# Minibinder design against hemoglobin

Target, hemoglobin: MSESVYAAIGGQETIEAVVTDFYQMVCYDHQLNQYFDETDMDSLRDHQIEFLSMVTGGPVDYSGAEMREAHAEFDIIQAEFTLITEYLQRALAQNGVSETNVDKILSTVATFEAAILDQ

Starting binder, 90 residues: PPPRTPEETRELIREILRDGPTDDSYHRAMMVLMRAARNSPDSADILGAIAQLMMAPPGEREELERRVREVLRGYPDLLELFDIIMAAAQ

The predicted pose of the binder on its target:
């Protein structure tokens, strides 16, 4: 309990690796890759790094407007929520995130997704 | 199942924290608060502030707690839930 979840999982380096691995999985998935044909993947990657950094308690100043902007691209994938969650879980685990912290991160992300979609 | 009433939500948080805060019970109580807040007009700002506090180490929570209280200023029922959690976590 002496550090944030962000620091405990390895900070920005881990978050960047997780996001990279996540989108590699998404882009090769036949059900999901169609949603990214016209997407600026560098911008999407940067937004998701900021989002996960915020969710884990990282040193980011993240507003509700920036959060909604980052999730606009995530909303494209909402119809495949189960697959997205499985890929995020796998990306976290393969980058050394503990099962306890994976559960914390996934439950928090799910609550944000539900809230953003209702607006 | 039907949605919880405000009183049922308060009692759930008290029950989760009954035996003192652990990392797990603190997280679970904060998730109850986040789920209660998700339909609010300012939900993105509220959830962001709560997530930052929830994921922070205990020694860094004072400023983050102040931020949560600021975003909850217009939501007295949510602020009450937050106060219950923070009183138990001291």

The binder starts with its second and third helices against the target's Lys104 to Ala115 helical stretch and the region around Met54 and Gly64. A binder loop reaches the target's N-terminus. All structures and binding effects here come from computation, not measurement.

Each candidate adds one mutation to the reference, the best design so far. Mutated residues always belong to the binder.

## 1. Met54 to Ser

Binder Met54, in helix 3, packs against target Thr108. The binder carrying Ser54 is predicted to outperform the reference in binding the target, and becomes the new reference.

Serine makes no stable target contact, but binder Arg38 gains a salt bridge to target Asp118, and binder Met34 and Met55 reach target Thr111 and Val55. Although some other packing is lost, the smaller side chain may let the helices settle better.

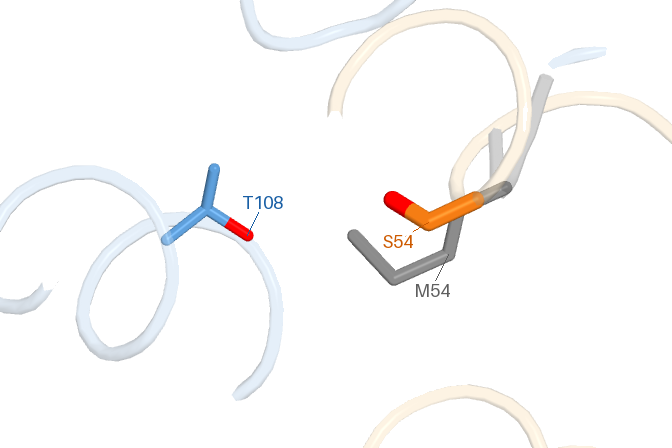
Met54 to Ser beside target Thr108, with the old side chain gray, the new one orange and target residues blue. Only one of the repeated predictions is pictured each time, with dashes for its possible hydrogen bonds; the text follows the consensus of the predictions, so the two can differ.

## 2. Ala51 to Leu

Ala51, in helix 3, rests against target Phe112. The leucine variant's predicted binding falls far below that of the reference.

No reliable bound arrangement emerges. Leucine suits a phenyl ring chemically, so the likely problem is space: a methyl group fits where a branched chain does not.

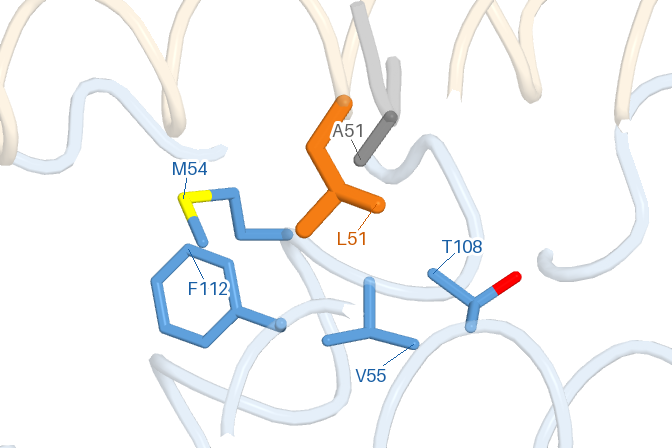
Ala51 to Leu with target Met54, Val55, Thr108 and Phe112.

## 3. Pro57 to Thr

Pro57, in the loop after helix 3, lies against target Ser2, Glu3 and Ser4. Taken alone, the threonine variant is expected to bind far less tightly than the reference.

Threonine keeps Glu3 and Ser4 but loses Ser2. Binder Gln52 also loses its hydrogen bond to the target Met54 backbone, and binder Met55 leaves target Thr108. Proline's rigidity probably holds this whole segment in place.

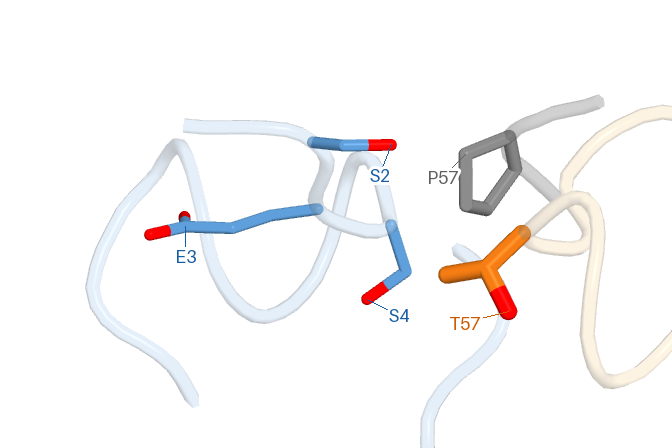
Pro57 to Thr with target Ser2, Glu3 and Ser4.

## 4. Met31 to Ser

Met31, in helix 2, packs against target Thr108 and Thr111. With serine here, the binder is predicted to underperform the reference by a wide margin.

Its placement on the target becomes uncertain. Serine is probably too short and polar to replace methionine's nonpolar cover over the threonines.

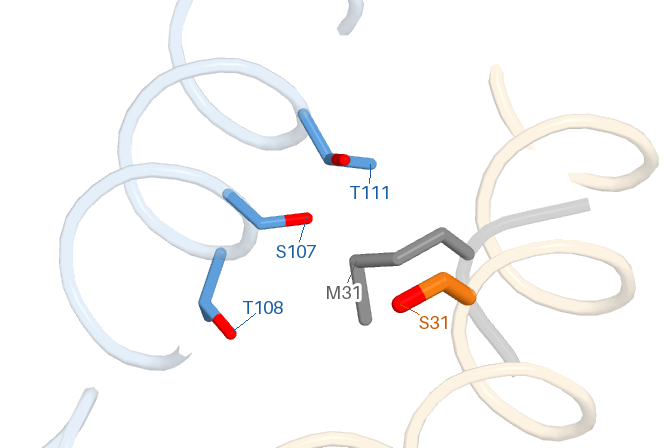
Met31 to Ser with target Ser107, Thr108 and Thr111.

## 5. Met55 to Tyr

Binder Met55, in helix 3, nestles among target Val5, Val55, Thr56, Lys104 and Thr108, and shares a backbone hydrogen bond with Val5. The tyrosine variant's modelled binding is much weaker than the reference's.

The prediction yields no dependable complex. A flexible methionine can follow this irregular pocket, whereas a broad, rigid ring probably cannot.

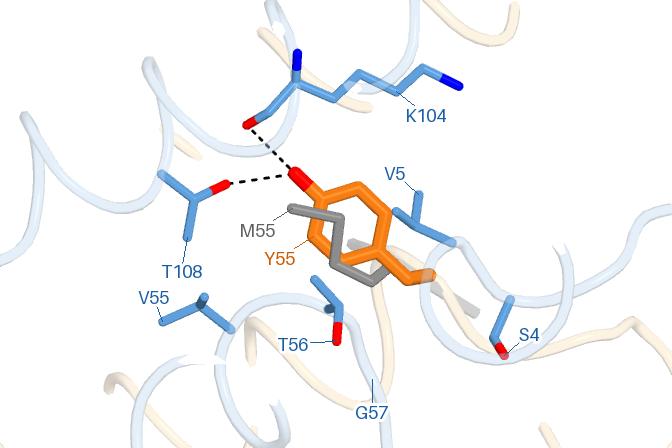
Met55 to Tyr with target Ser4, Val5, Val55, Thr56, Gly57, Lys104 and Thr108.

## 6. Glu60 to Leu

Glu60 is a loop residue with no lasting target contact. On its own, leucine here is predicted to bind less tightly than the reference.

Leucine makes no stable contact either, and binder Met55 loses target Val55. The contacts offer little explanation, though an exposed nonpolar side chain may suit the loop poorly.

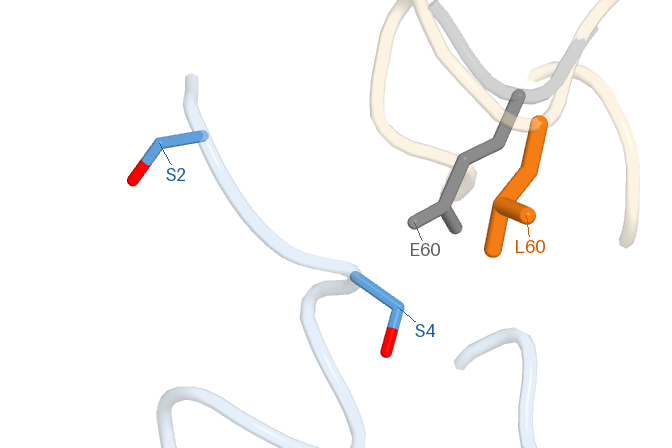
Glu60 to Leu with target Ser2 and Ser4.

## 7. Asp23 to Glu

Asp23, in helix 2, forms a salt bridge with target Lys104. The binder carrying Glu23 roughly matches the reference in predicted binding, and Asp23 stays.

The longer acid gives up the bridge and leans on target Met1. Either the bridge contributes little or the new contact makes up for it.

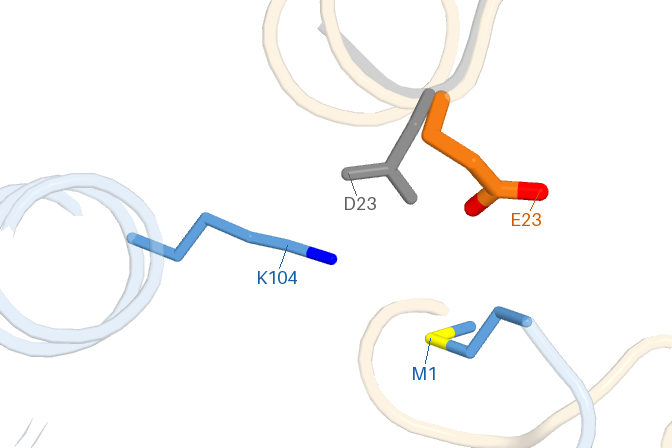
Asp23 to Glu with target Met1 and Lys104.

## 8. His27 to Gln

His27, in helix 2, packs against target Lys104 and hydrogen-bonds to target Ser107. The glutamine variant's computed binding trails the reference badly.

No trustworthy binding position is found. Glutamine can also form hydrogen bonds, so the missing feature may be the flat ring against lysine's aliphatic chain.

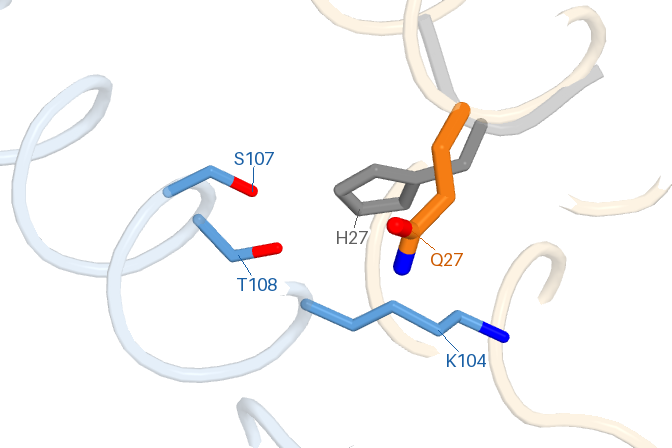
His27 to Gln, with the variant laid onto the earlier design's pose, beside target Lys104, Ser107 and Thr108.

## 9. Ala44 to Trp

Ala44, in helix 3, only grazes target Gly64, Met67 and Arg68. The tryptophan variant is predicted to bind more tightly than the reference, and takes its place with Ser54 retained.

Tryptophan packs against those residues and target Phe51, His71, Phe112 and Ile116, and makes a backbone hydrogen bond with target Tyr62. The indole appears to fill a largely hydrophobic pocket that alanine leaves empty. Elsewhere, binder Met31 and Arg38 pick up target Ser107 and Ala114, while binder Met55 loses target Val55.

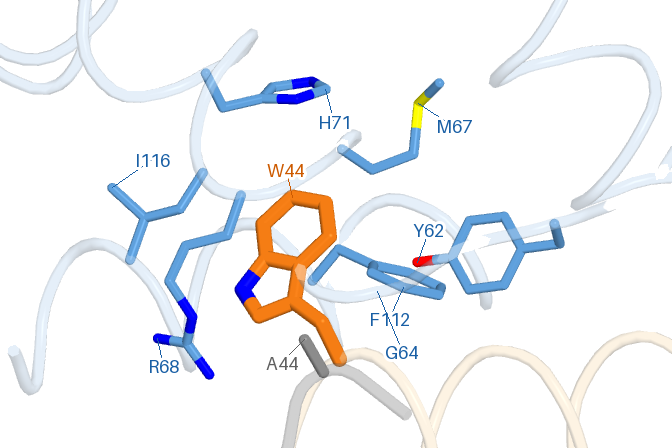
Ala44 to Trp with target Tyr62, Gly64, Met67, Arg68, His71, Phe112 and Ile116.

## 10. His27 to Phe

In the current reference, His27 packs against target Lys104 and hydrogen-bonds to its backbone and to target Ser107. The binder carrying Phe27 is predicted to bind about as well as the reference, which keeps histidine.

Phenylalanine packs against both residues without the hydrogen bonds. Together with the glutamine result, this suggests that the ring matters more than its polarity.

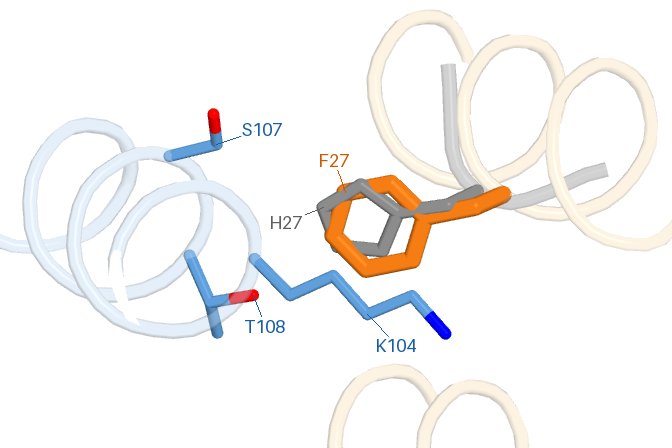
His27 to Phe with target Lys104, Ser107 and Thr108.

## 11. Pro58 to Glu

Loop residue Pro58 brushes target Met1. The glutamate variant's predicted binding parallels the reference, so the mutation is not kept.

Glu58 adds a backbone hydrogen bond with Met1, while binder Met55 loses target Thr108. A bond to a presumably mobile chain end may be worth little.

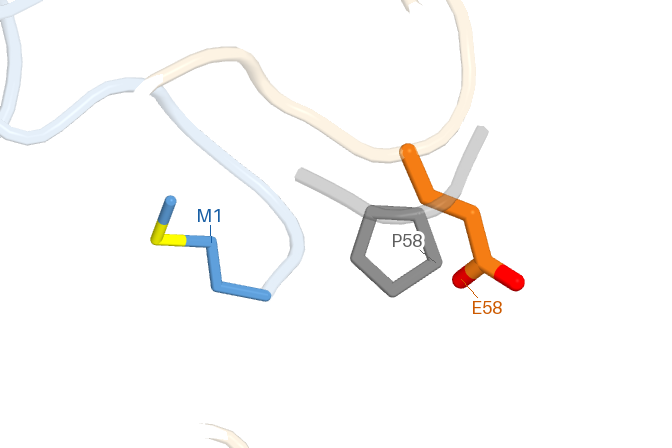
Pro58 to Glu with target Met1.

## 12. Asn39 to Asp

Asn39, in the loop after helix 2, makes only glancing contact with target Asp118. Taken alone, the aspartate variant is expected to bind about as tightly as the reference, which is unchanged.

Aspartate just skims target Ala114, and binder Met55 loses target Thr108. This position seems too peripheral for the added charge to matter.

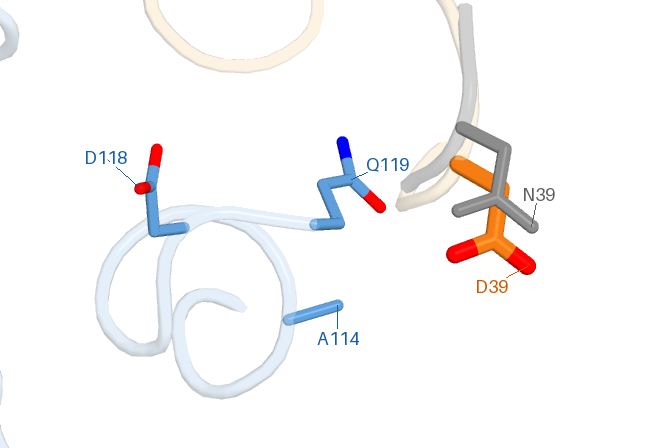
Asn39 to Asp with target Ala114, Asp118 and Gln119.

## 13. Gln52 to Tyr

Gln52, in helix 3, packs against target Met54 and hydrogen-bonds to its backbone. The binder carrying Tyr52 underperforms the reference in predicted binding.

Tyrosine touches target Met54, Gly57 and Tyr62, and bonds instead to the backbone of target Val60. The wider contact apparently fails to repay the loss of glutamine's hydrogen bond.

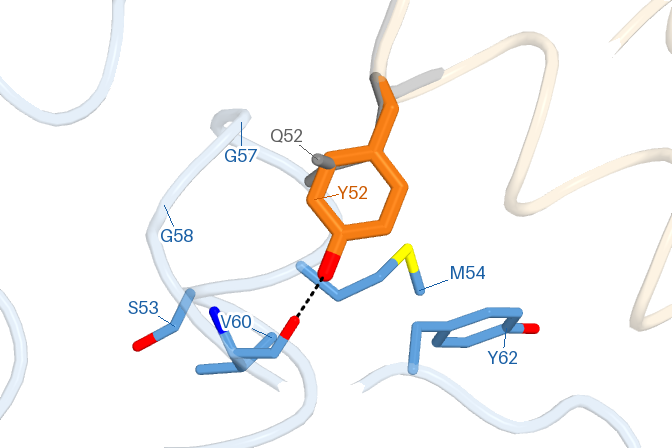
Gln52 to Tyr with target Ser53, Met54, Gly57, Gly58, Val60 and Tyr62.

## 14. Arg35 to Val

Arg35, in helix 2, scarcely reaches target Thr111. The valine variant's modelled binding is level with the reference, and arginine remains.

Valine's contact with Thr111 is equally faint, suggesting that neither length nor charge matters much here.

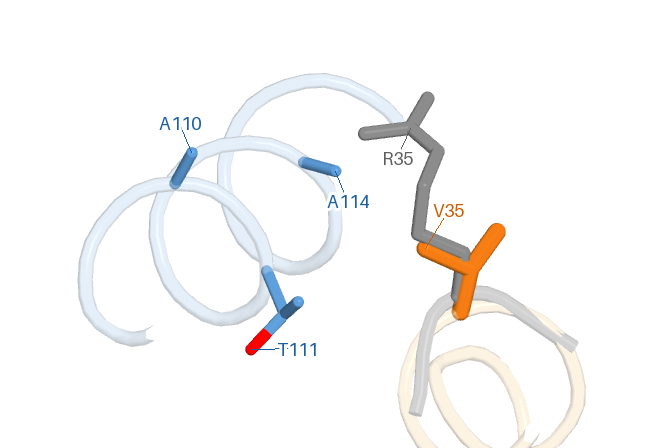
Arg35 to Val with target Ala110, Thr111 and Ala114.

## 15. Leu47 to Tyr

Leu47, in helix 3, packs against target Phe112. By itself, tyrosine here is predicted to weaken binding relative to the reference.

Tyrosine keeps Phe112, but binder Trp44, Met31 and Met55 lose target Phe51, Ser107 and Thr108, respectively. Despite new contacts with target Thr111 and Val55, the larger ring probably nudges these anchors out of position.

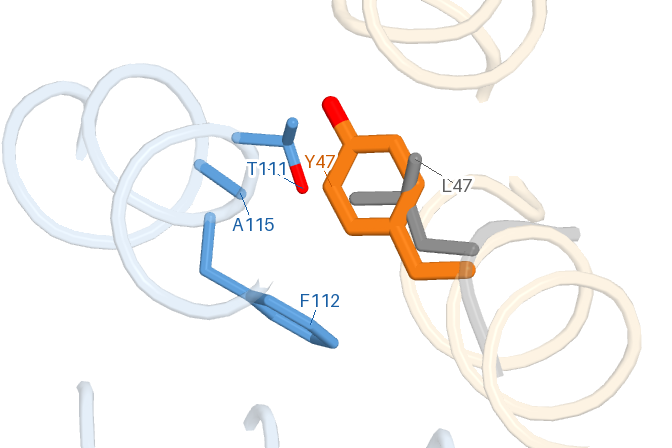
Leu47 to Tyr with target Thr111, Phe112 and Ala115.

## 16. Arg38 to Lys

Arg38, in helix 2, lies across target Ala114 and Ala115 and forms a salt bridge with target Asp118. The binder carrying Lys38 is predicted to match the reference approximately, so arginine is retained.

Lysine loses Ala115 but keeps Ala114 and the bridge. Either long, positive side chain seems to serve.

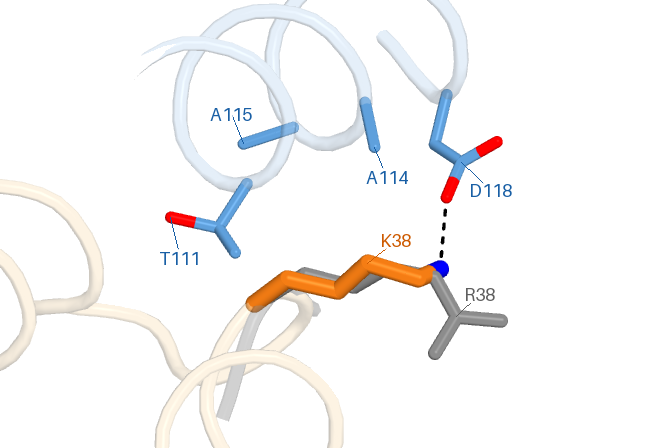
Arg38 to Lys with target Thr111, Ala114, Ala115 and Asp118.

## Final design and target preferences

The best design is candidate 9, which combines Met54 to Ser with Ala44 to Trp. It is predicted to bind far better than the starting binder, with a confidently modelled interface.

Final sequence: PPPRTPEETRELIREILRDGPTDDSYHRAMMVLMRAARNSPDSWDILGAIAQLSMAPPGEREELERRVREVLRGYPDLLELFDIIMAAAQ

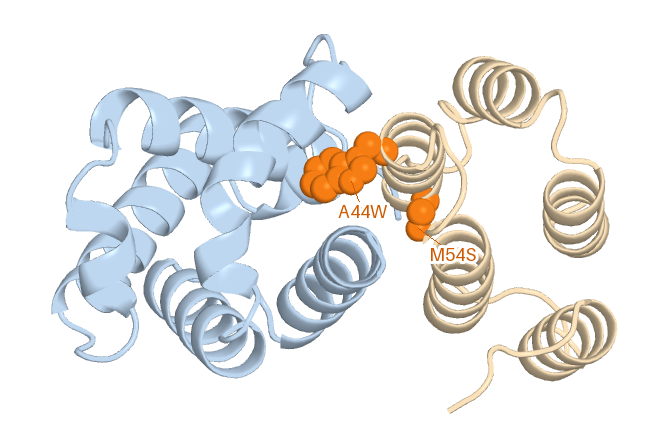
The final complex, with the target pale blue, the binder pale orange and side chains that differ from the start as orange spheres.

The predictions favor a large aromatic at binder position 44, filling the pocket lined by target Phe51, Met67, His71, Phe112 and Ile116. Nearby, they prefer modest nonpolar side chains, Leu47 and Ala51, and small serine over methionine at 54.

Along the target's Lys104 to Asp118 helix, they favor a ring at binder position 27, methionine at 31 and either arginine or lysine at 38. At the other side of the site, binder Gln52 bonds to the target backbone, Met55 fits between target Val5 and Thr108, and rigid Pro57 meets the N-terminus.

The changes to avoid are extra bulk at binder positions 47, 51, 52 and 55, loss of the ring at 27 or the proline at 57, a short polar residue at 31, and leucine at 60. The mutations tried at the peripheral positions 23, 35, 39 and 58 make little predicted difference.